Engineer: The target is a DUF3077 domain-containing protein from Gammaproteobacteria.

Target sequence: METEEAVNEHSGKPMTDETKTTPGVTYFYQGEGQTHPLFRIAEGIPCRSAREQASELMGYARDLSLTGLMDGDQQMLWASHYFAAMAKALLDDAELGLLR

Starting binder: MSSSRERAAGMLEELREELERRAEGGEDVEDALRLIEAAERFKERYGEEVFERLAKLFEVYVVE

Backbone model:
Amino acid sequence: METEEAVNEHSGKPMTDETKTTPGVTYFYQGEGQTHPLFRIAEGIPCRSAREQASELMGYARDLSLTGLMDGDQQMLWASHYFAAMAKALLDDAELGLLR
Amino acid sequence: MSSSRERAAGMLEELREELERRAEGGEDVEDALRLIEAAERFKERYGEEVFERLAKLFEVYVVE
């Protein structure tokens, strides 16, 4: 039986985000008093959807940071930080899914 | 009611339980507890439906 590497030598086969999903191996958010990350990206998110939702998360982070500064609302500034961390982890995990 | 709503509510409860376990182990969890209030502020601003959808993107990591 030949190896799996020989299967797709035909160079015309398209590579798309639609067939790949997040592997669920990216951990994020470790607060100052923590020894382990608090969250992990869920497995099985289509990579295109993961990218779209990361963009949405960054939109929330931008809105919260501006509103938090304008209103003097420190909790909104913390929320902005959390959503940026989520967006980054989601993108990182999706990138790993695309490489597999 | 929808399982998505139960999963989102269960996410915050699971987070509280995990932070409590970490605090019992001697970790300082004060900064992480702010995540719960931040989630409540988010729900007030953008709605629970948005929060429920986003809560499906990640899981609380339970140390084994």

All structures here, and all verdicts on whether binding rises, falls or holds, are computed rather than measured.

What happens to the binder with E27Q, A38P, L57F and E59L?

Analyst: It is predicted to bind worse, and no reliable complex emerges. Originally, its Glu27 hydrogen-bonds to target Thr35, Ala38 rests against Ala79 and Tyr82, and Leu57 and Glu59 form backbone bonds with Ala42 and Arg40. Proline may disrupt the third helix, but the cause is not isolated.

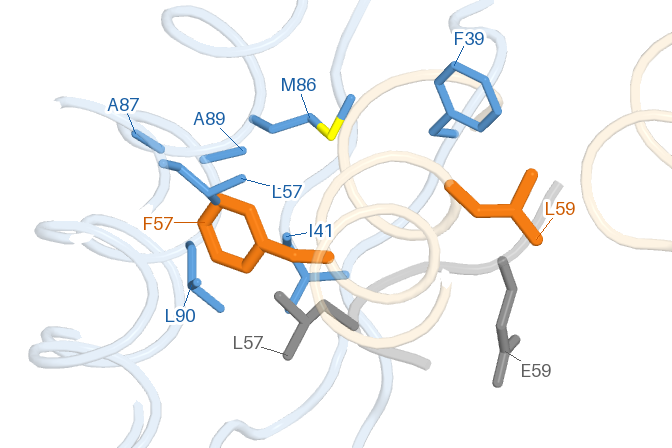
L57F and E59L overlaid on the earlier pose near target Phe39, Ile41 and Met86, with old side chains gray, new ones orange and target residues blue. Here and below, any dashes link polar atoms that lie close in one sampled model; the discussion ignores those that don't recur across predictions.

Engineer: And L15W, E27S, R41Y and V60Y?

Analyst: Predicted binding is weaker. The binder shifts, and its Tyr60 meets target Ala42 and Ile45, whereas Val60 lay against Phe39. Trp15 loses target Leu38, Ser27 loses Thr35, and Tyr41 replaces a salt bridge to Asp73 with a hydrogen bond. The added bulk may not fit the original arrangement.

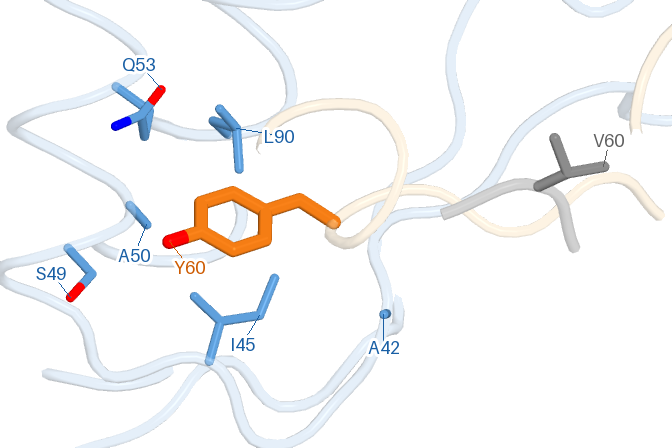
V60Y near target Ala42, Ile45 and Gln53, with the old binder overlaid on the new pose.

Engineer: What about E59V and Y61Q, in and just after the binder's strand?

Analyst: Predicted binding is about the same, so neither is kept. Val59 gives up the salt bridge to target Arg40 but retains their backbone bond and touches Ala42. Gln61 preserves the backbone bond to Leu38 and adds a hydrogen bond to Arg40. Backbone pairing may matter more here than charge.

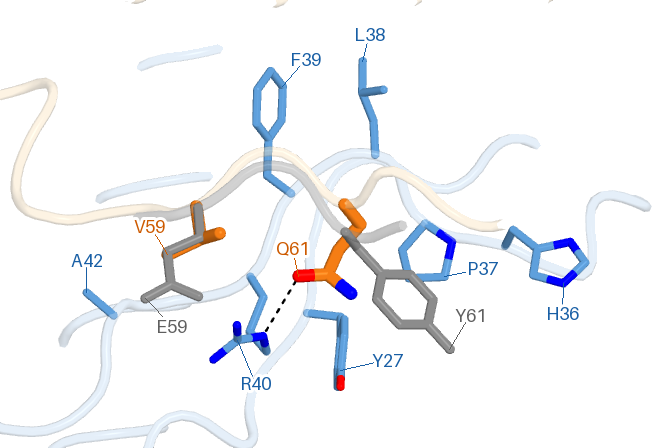
Y61Q and E59V beside target Tyr27, Leu38, Arg40 and Ala42.

Engineer: How do R22Q, V29T, D31N and R53H fare?

Analyst: They come out far behind in the prediction, with no dependable pose. In the starting binder, Arg22 on the second helix hydrogen-bonds to target Gln34 and the backbone of His36 and Pro37, while Arg53 pairs with Glu56. The shorter replacements may not reach those partners.

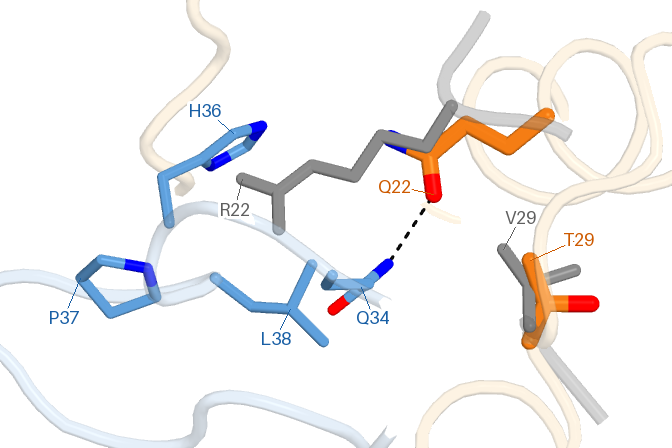
R22Q and V29T near target Gln34, His36, Pro37 and Leu38.

Engineer: Suppose the substitutions are L35I, R41L, V60I and Y61Q.

Analyst: That set is predicted to bind better and becomes the best design so far. On the binder's third helix, Leu41 trades the salt bridge to target Asp73 for packing against Gln75 and Met76. Ile35 still meets Tyr29, Phe39 and Tyr82, Ile60 still meets Phe39, and Gln61 maintains the backbone bond to Leu38. A closer nonpolar fit is plausible, though the credit is shared.

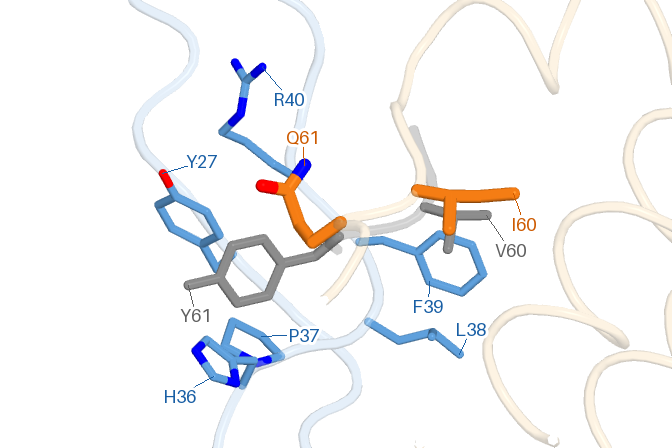
Y61Q and V60I beside target Tyr27, Leu38, Phe39 and Arg40.

Engineer: Building on that, what do A32L, I35S, E37L and F58N do?

Analyst: They are predicted to impair binding severely, and the binder cannot be placed reliably. Its Ile35 had sat among target aromatic rings, and Phe58 in its strand against Phe28, Phe39 and Met86. Small polar side chains probably suit these greasy surfaces poorly.

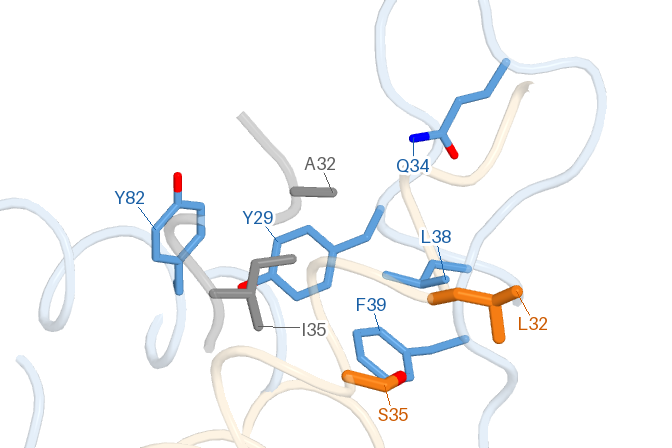
I35S and A32L overlaid on the earlier pose near target Tyr29, Phe39 and Tyr82.

Engineer: What of R22Q, R34A, L41R and Q61R?

Analyst: The calculation strongly disfavors them. Binder Gln22 loses arginine's hydrogen bonds, Ala34 no longer covers target Trp78 and only brushes Tyr82, and Arg61 makes no lasting contact, forfeiting the backbone bond to Leu38. Arg41 restores the salt bridge to Asp73, apparently without making up for these losses.

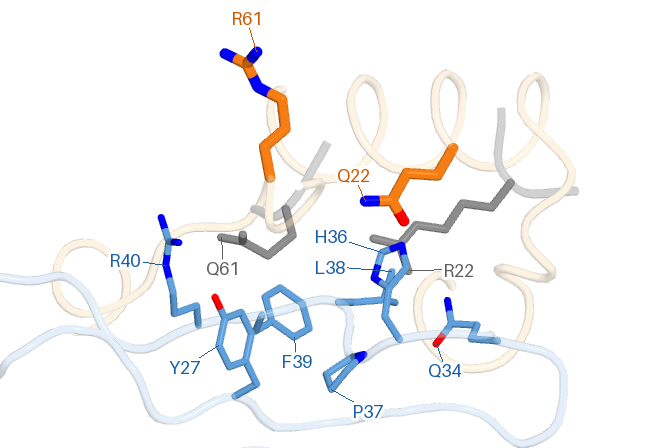
Q61R and R22Q near target Gln34, His36, Leu38 and Arg40.

Engineer: And R34E, A38T, Y46Q and I60E?

Analyst: Predicted binding is much weaker, with no trustworthy pose to inspect. The original residues all lie against target aromatics: Arg34 against Trp78 and Tyr82, Ala38 against Tyr82, Tyr46 against Tyr60, and Ile60 against Phe39. Negative charges beside those rings may be costly, and threonine may crowd alanine's space.

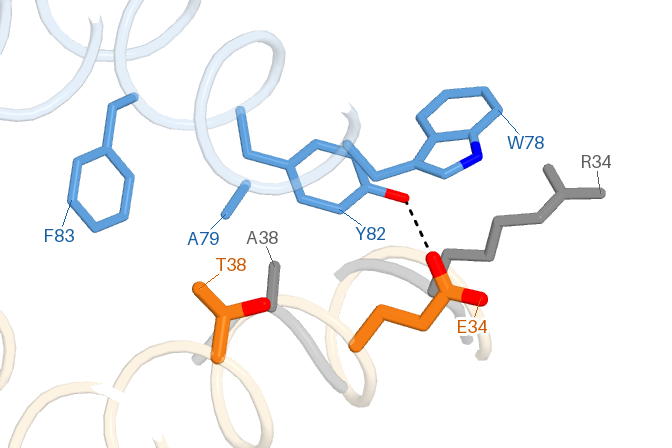
A38T and R34E beside target Trp78, Ala79, Tyr82 and Phe83.

Engineer: How about R22Q, F42W, Y46L and I60V?

Analyst: This variant is predicted to bind worse. On the third helix, Trp42 reaches target Ala79, Tyr82 and Met86 but leaves Tyr60, which phenylalanine touched along with Phe83. Leu46 loses Leu64 and cannot hydrogen-bond to Asp63, while Gln22 retains only Gln34. The larger ring's new contacts do not seem to compensate.

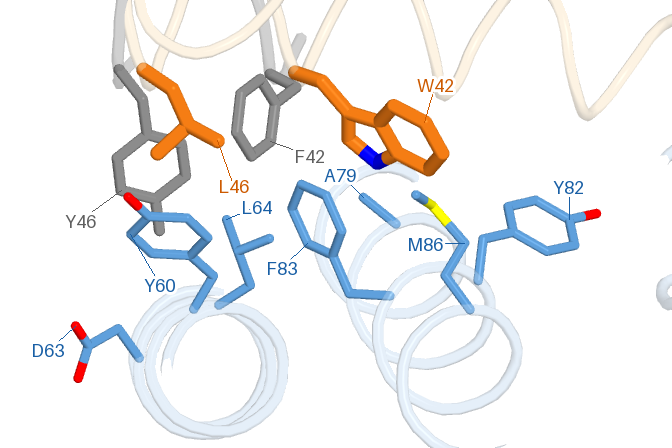
F42W and Y46L among target Tyr60, Asp63, Tyr82 and Phe83.

Engineer: What follows from V29H and F42V?

Analyst: The pair comes out behind in the prediction. Binder Val42 still touches target Phe83 but not Tyr60, suggesting it is too short to span them. In the binder's loop, His29 loses what was only a glancing contact with Gln34, so position 42 is the likelier cause.

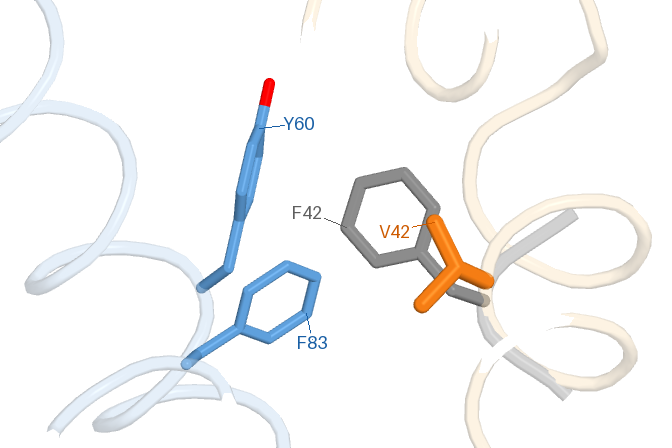
F42V beside target Tyr60 and Phe83.

Engineer: Next, E18K, R34H, V50A and L54E?

Analyst: These are predicted to impair binding greatly. On the fourth helix, Glu54 puts a negative charge near target Glu56, where leucine had offered a nonpolar surface to Leu57 and Tyr60. Ala50 hardly reaches Tyr60, and His34 loses Trp78. Repulsion and thinner packing probably both contribute.

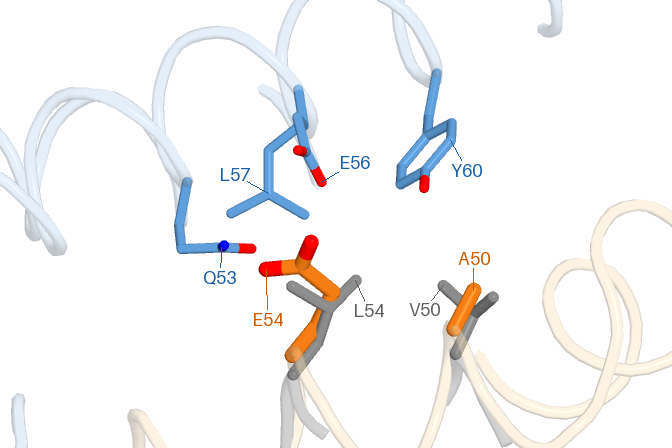
L54E and V50A near target Glu56, Leu57 and Tyr60.

Engineer: What do L19F, V29Q, Y46E and E59D give?

Analyst: Weaker predicted binding. Binder Phe19 still meets target Leu38, and Asp59 preserves both the backbone bond and the salt bridge with Arg40. The clearest loss is at position 46, where glutamate touches Tyr60 but gives up tyrosine's contact with Leu64 and its hydrogen bond to Asp63.

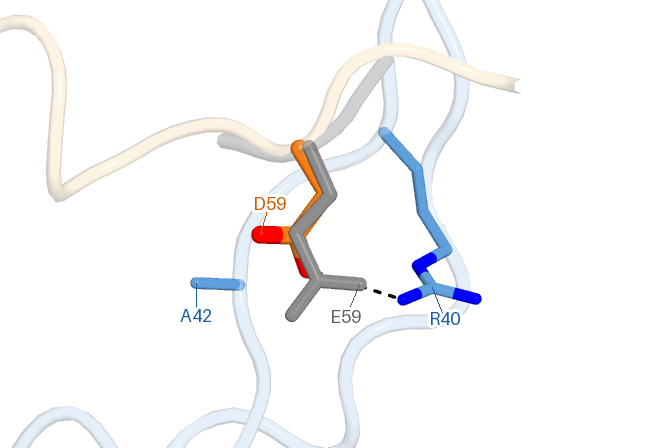
E59D beside target Arg40 and Ala42.

Engineer: And A32V with F42Y, both on the third helix?

Analyst: The calculation disfavors them. Binder Val32 gains target Tyr29, and Tyr42 hydrogen-bonds to the backbone of Ala79. However, both Tyr42 and binder Leu54 lose touch with target Tyr60. The hydroxyl may draw the ring away from a more useful position.

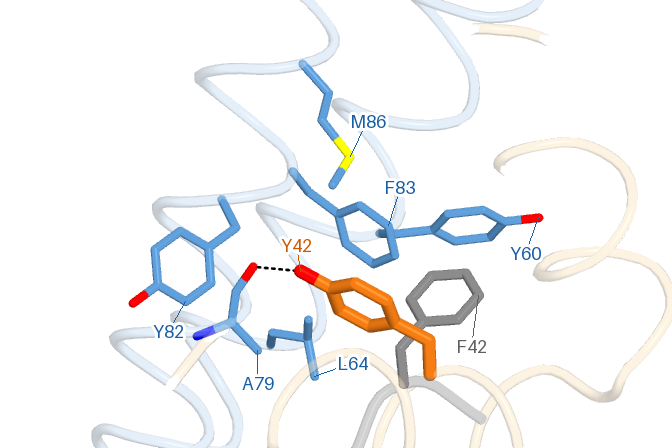
F42Y among target Tyr60, Ala79 and Phe83.

Engineer: What if F42Y comes with D28S, V29I and F58D?

Analyst: That combination is predicted to bind far worse. Binder Tyr42 now only grazes target Tyr60, and Asp58 abandons the hydrophobic patch that phenylalanine covered. Neighboring binder Leu57 also loses its backbone bond to Ala42, so the charge may unsettle the strand pairing.

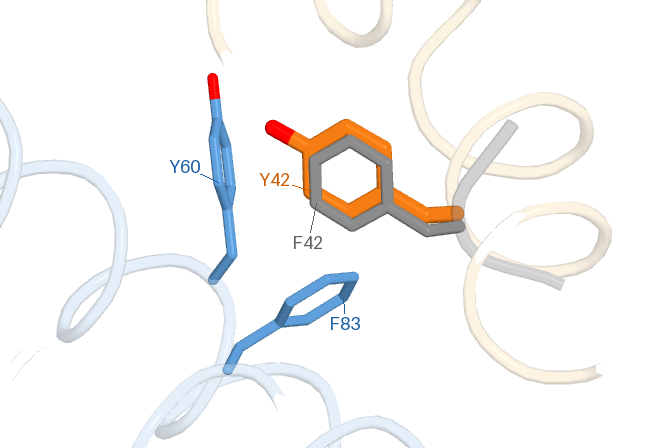
F42Y near target Tyr60 and Phe83.

Engineer: How do M1H, E37A, K43L and E59V compare?

Analyst: Predicted binding is essentially unchanged, and they are not carried forward. Binder positions 1 and 43 have no steady target contact before or after, and Glu37 only skimmed Gln75. Val59 holds the backbone bond to Arg40 and rests against Arg40 and Ala42, again suggesting the salt bridge is dispensable.

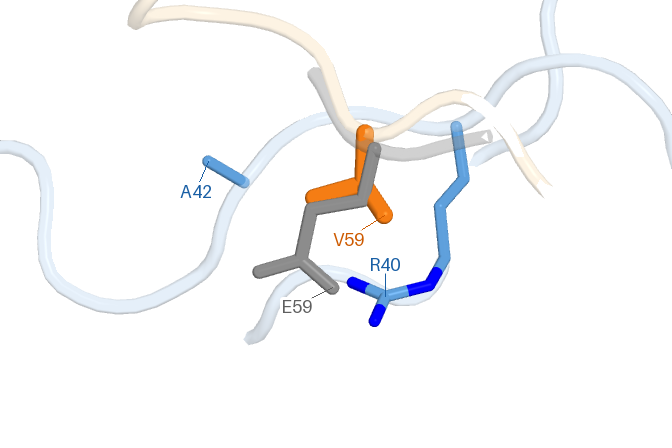
E59V next to target Arg40 and Ala42.

Engineer: What about F42E and E59Q?

Analyst: They fall far behind in the prediction, and no credible complex forms. Since position 59 has tolerated losing its charge, suspicion falls on binder Glu42, which would place a carboxylate where phenylalanine lay between target Tyr60 and Phe83.

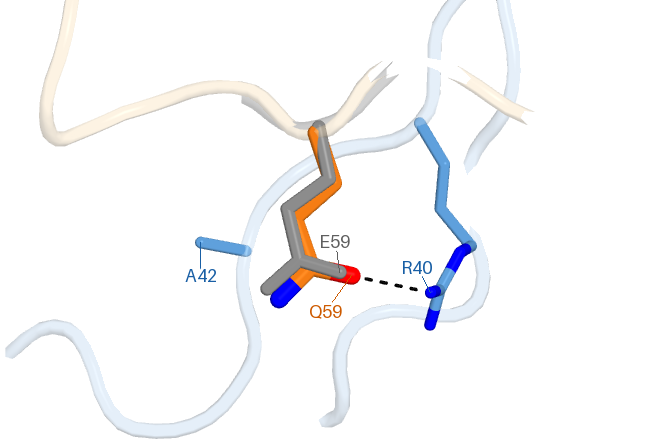
E59Q near target Arg40 and Ala42.

Engineer: And L19V, D31E, V50T and E59V?

Analyst: These are predicted to improve binding, making this the best design so far. Binder Glu31 lies against target Tyr29, replacing a backbone hydrogen bond between Asp31 and Tyr82. Thr50 stays against Tyr60, Val59 meets Arg40 and Ala42, and Val19 loosens its contact with Leu38. Several hydrogen bonds disappear, so the contacts do not clearly explain the gain.

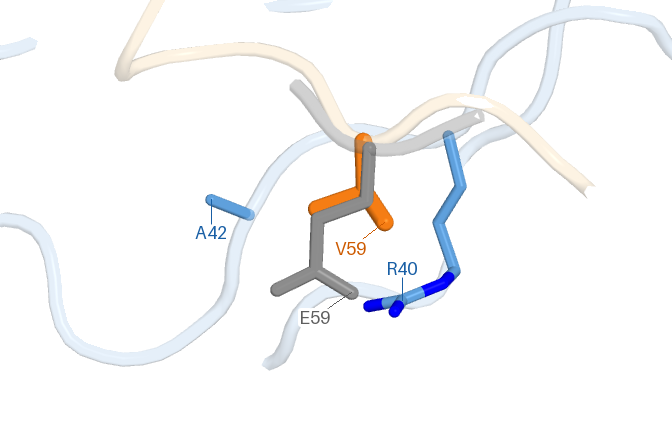
E59V alongside target Arg40 and Ala42.

Engineer: From there, what do M11F, Y46D, L54K and L57V do?

Analyst: Predicted binding is much weaker. Binder Phe11 loses target Phe39, Asp46 scarcely reaches Tyr60, and Lys54 approaches Glu56 but leaves target Leu57. Val57 lacks the backbone bond to Ala42, and binder Arg53 loses its salt bridge to Glu56. The grip on the target's helix seems to loosen broadly.

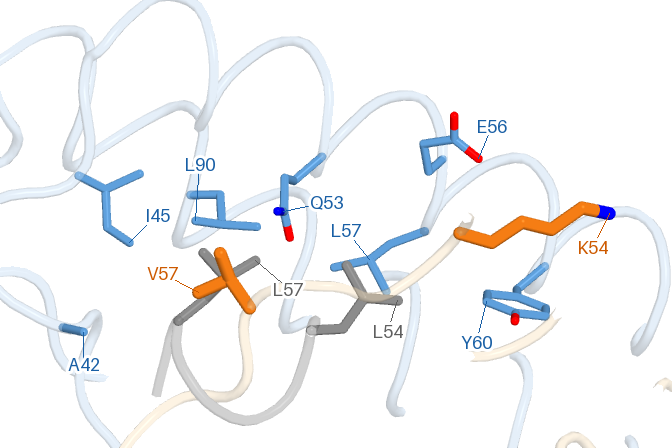
L57V and L54K near target Ala42, Ile45, Glu56 and Tyr60.

Engineer: What about M11Y and E37A?

Analyst: The calculation favors this step, and both are kept. On the second helix, Tyr11 rests against target Phe39, as methionine did. Ala37 gives up a hydrogen bond to Gln75, while binder Ala38 gains Phe83 and Phe58 gains target Leu57. Ring-to-ring packing might help, but Phe11 lost that contact in the previous step, so an aromatic ring alone is no guarantee.

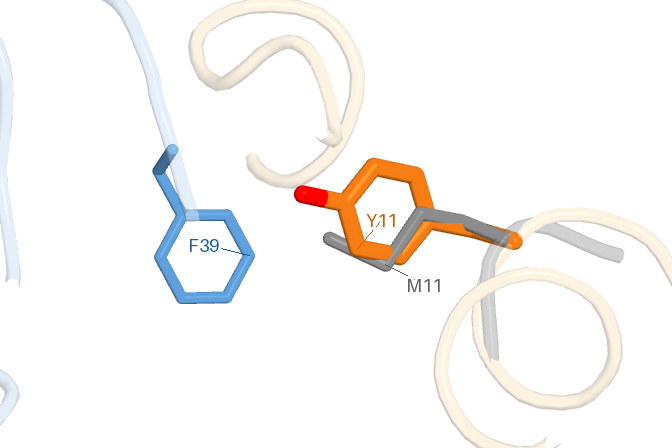
M11Y beside target Phe39.

Engineer: Which design is best overall?

Analyst: This last one, which is predicted to bind far better than the start and has a confidently modelled interface. It carries M11Y, L19V, D31E, L35I, E37A, R41L, V50T, E59V, V60I and Y61Q.

Final binder: MSSSRERAAGYLEELREEVERRAEGGEDVEEALRIIAAAELFKERYGEETFERLAKLFVIQVVE

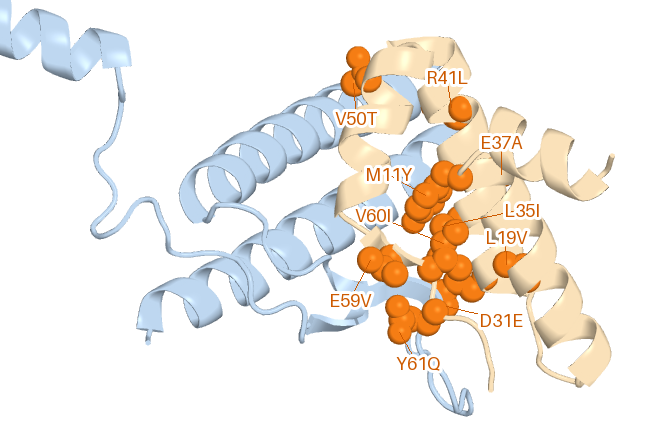
The final complex, with the target pale blue, the binder pale orange and side chains that differ from the start as orange spheres.

Engineer: So what does this target want from a binder?

Analyst: The predictions favor broad nonpolar coverage, though grouped substitutions leave individual roles inferred. Binder Tyr11, Leu15, Ile35, Phe58 and Ile60 surround target Phe39. Phe42 spans target Tyr60 and Phe83, and every variant replacing it is disfavored. Tyr46, Thr50 and Leu54 also cover Tyr60, while small Ala38 fits against Ala79 and Leu41 meets Met76.

The favored designs also keep backbone bonds from binder positions 57, 59 and 61 to target Ala42, Arg40 and Leu38. Long or polar side chains complete the interface: binder Arg22 reaches the backbone of His36 and Pro37, Arg34 covers Trp78, Arg45 and Tyr46 engage Asp63, and Arg53 pairs with Glu56. Salt bridges from positions 41 and 59 appear expendable.

The predictions argue against charged or small polar residues at binder positions 35, 42, 46, 54, 58 and 60, against shortening Arg22 or Arg34, and against proline within the third helix.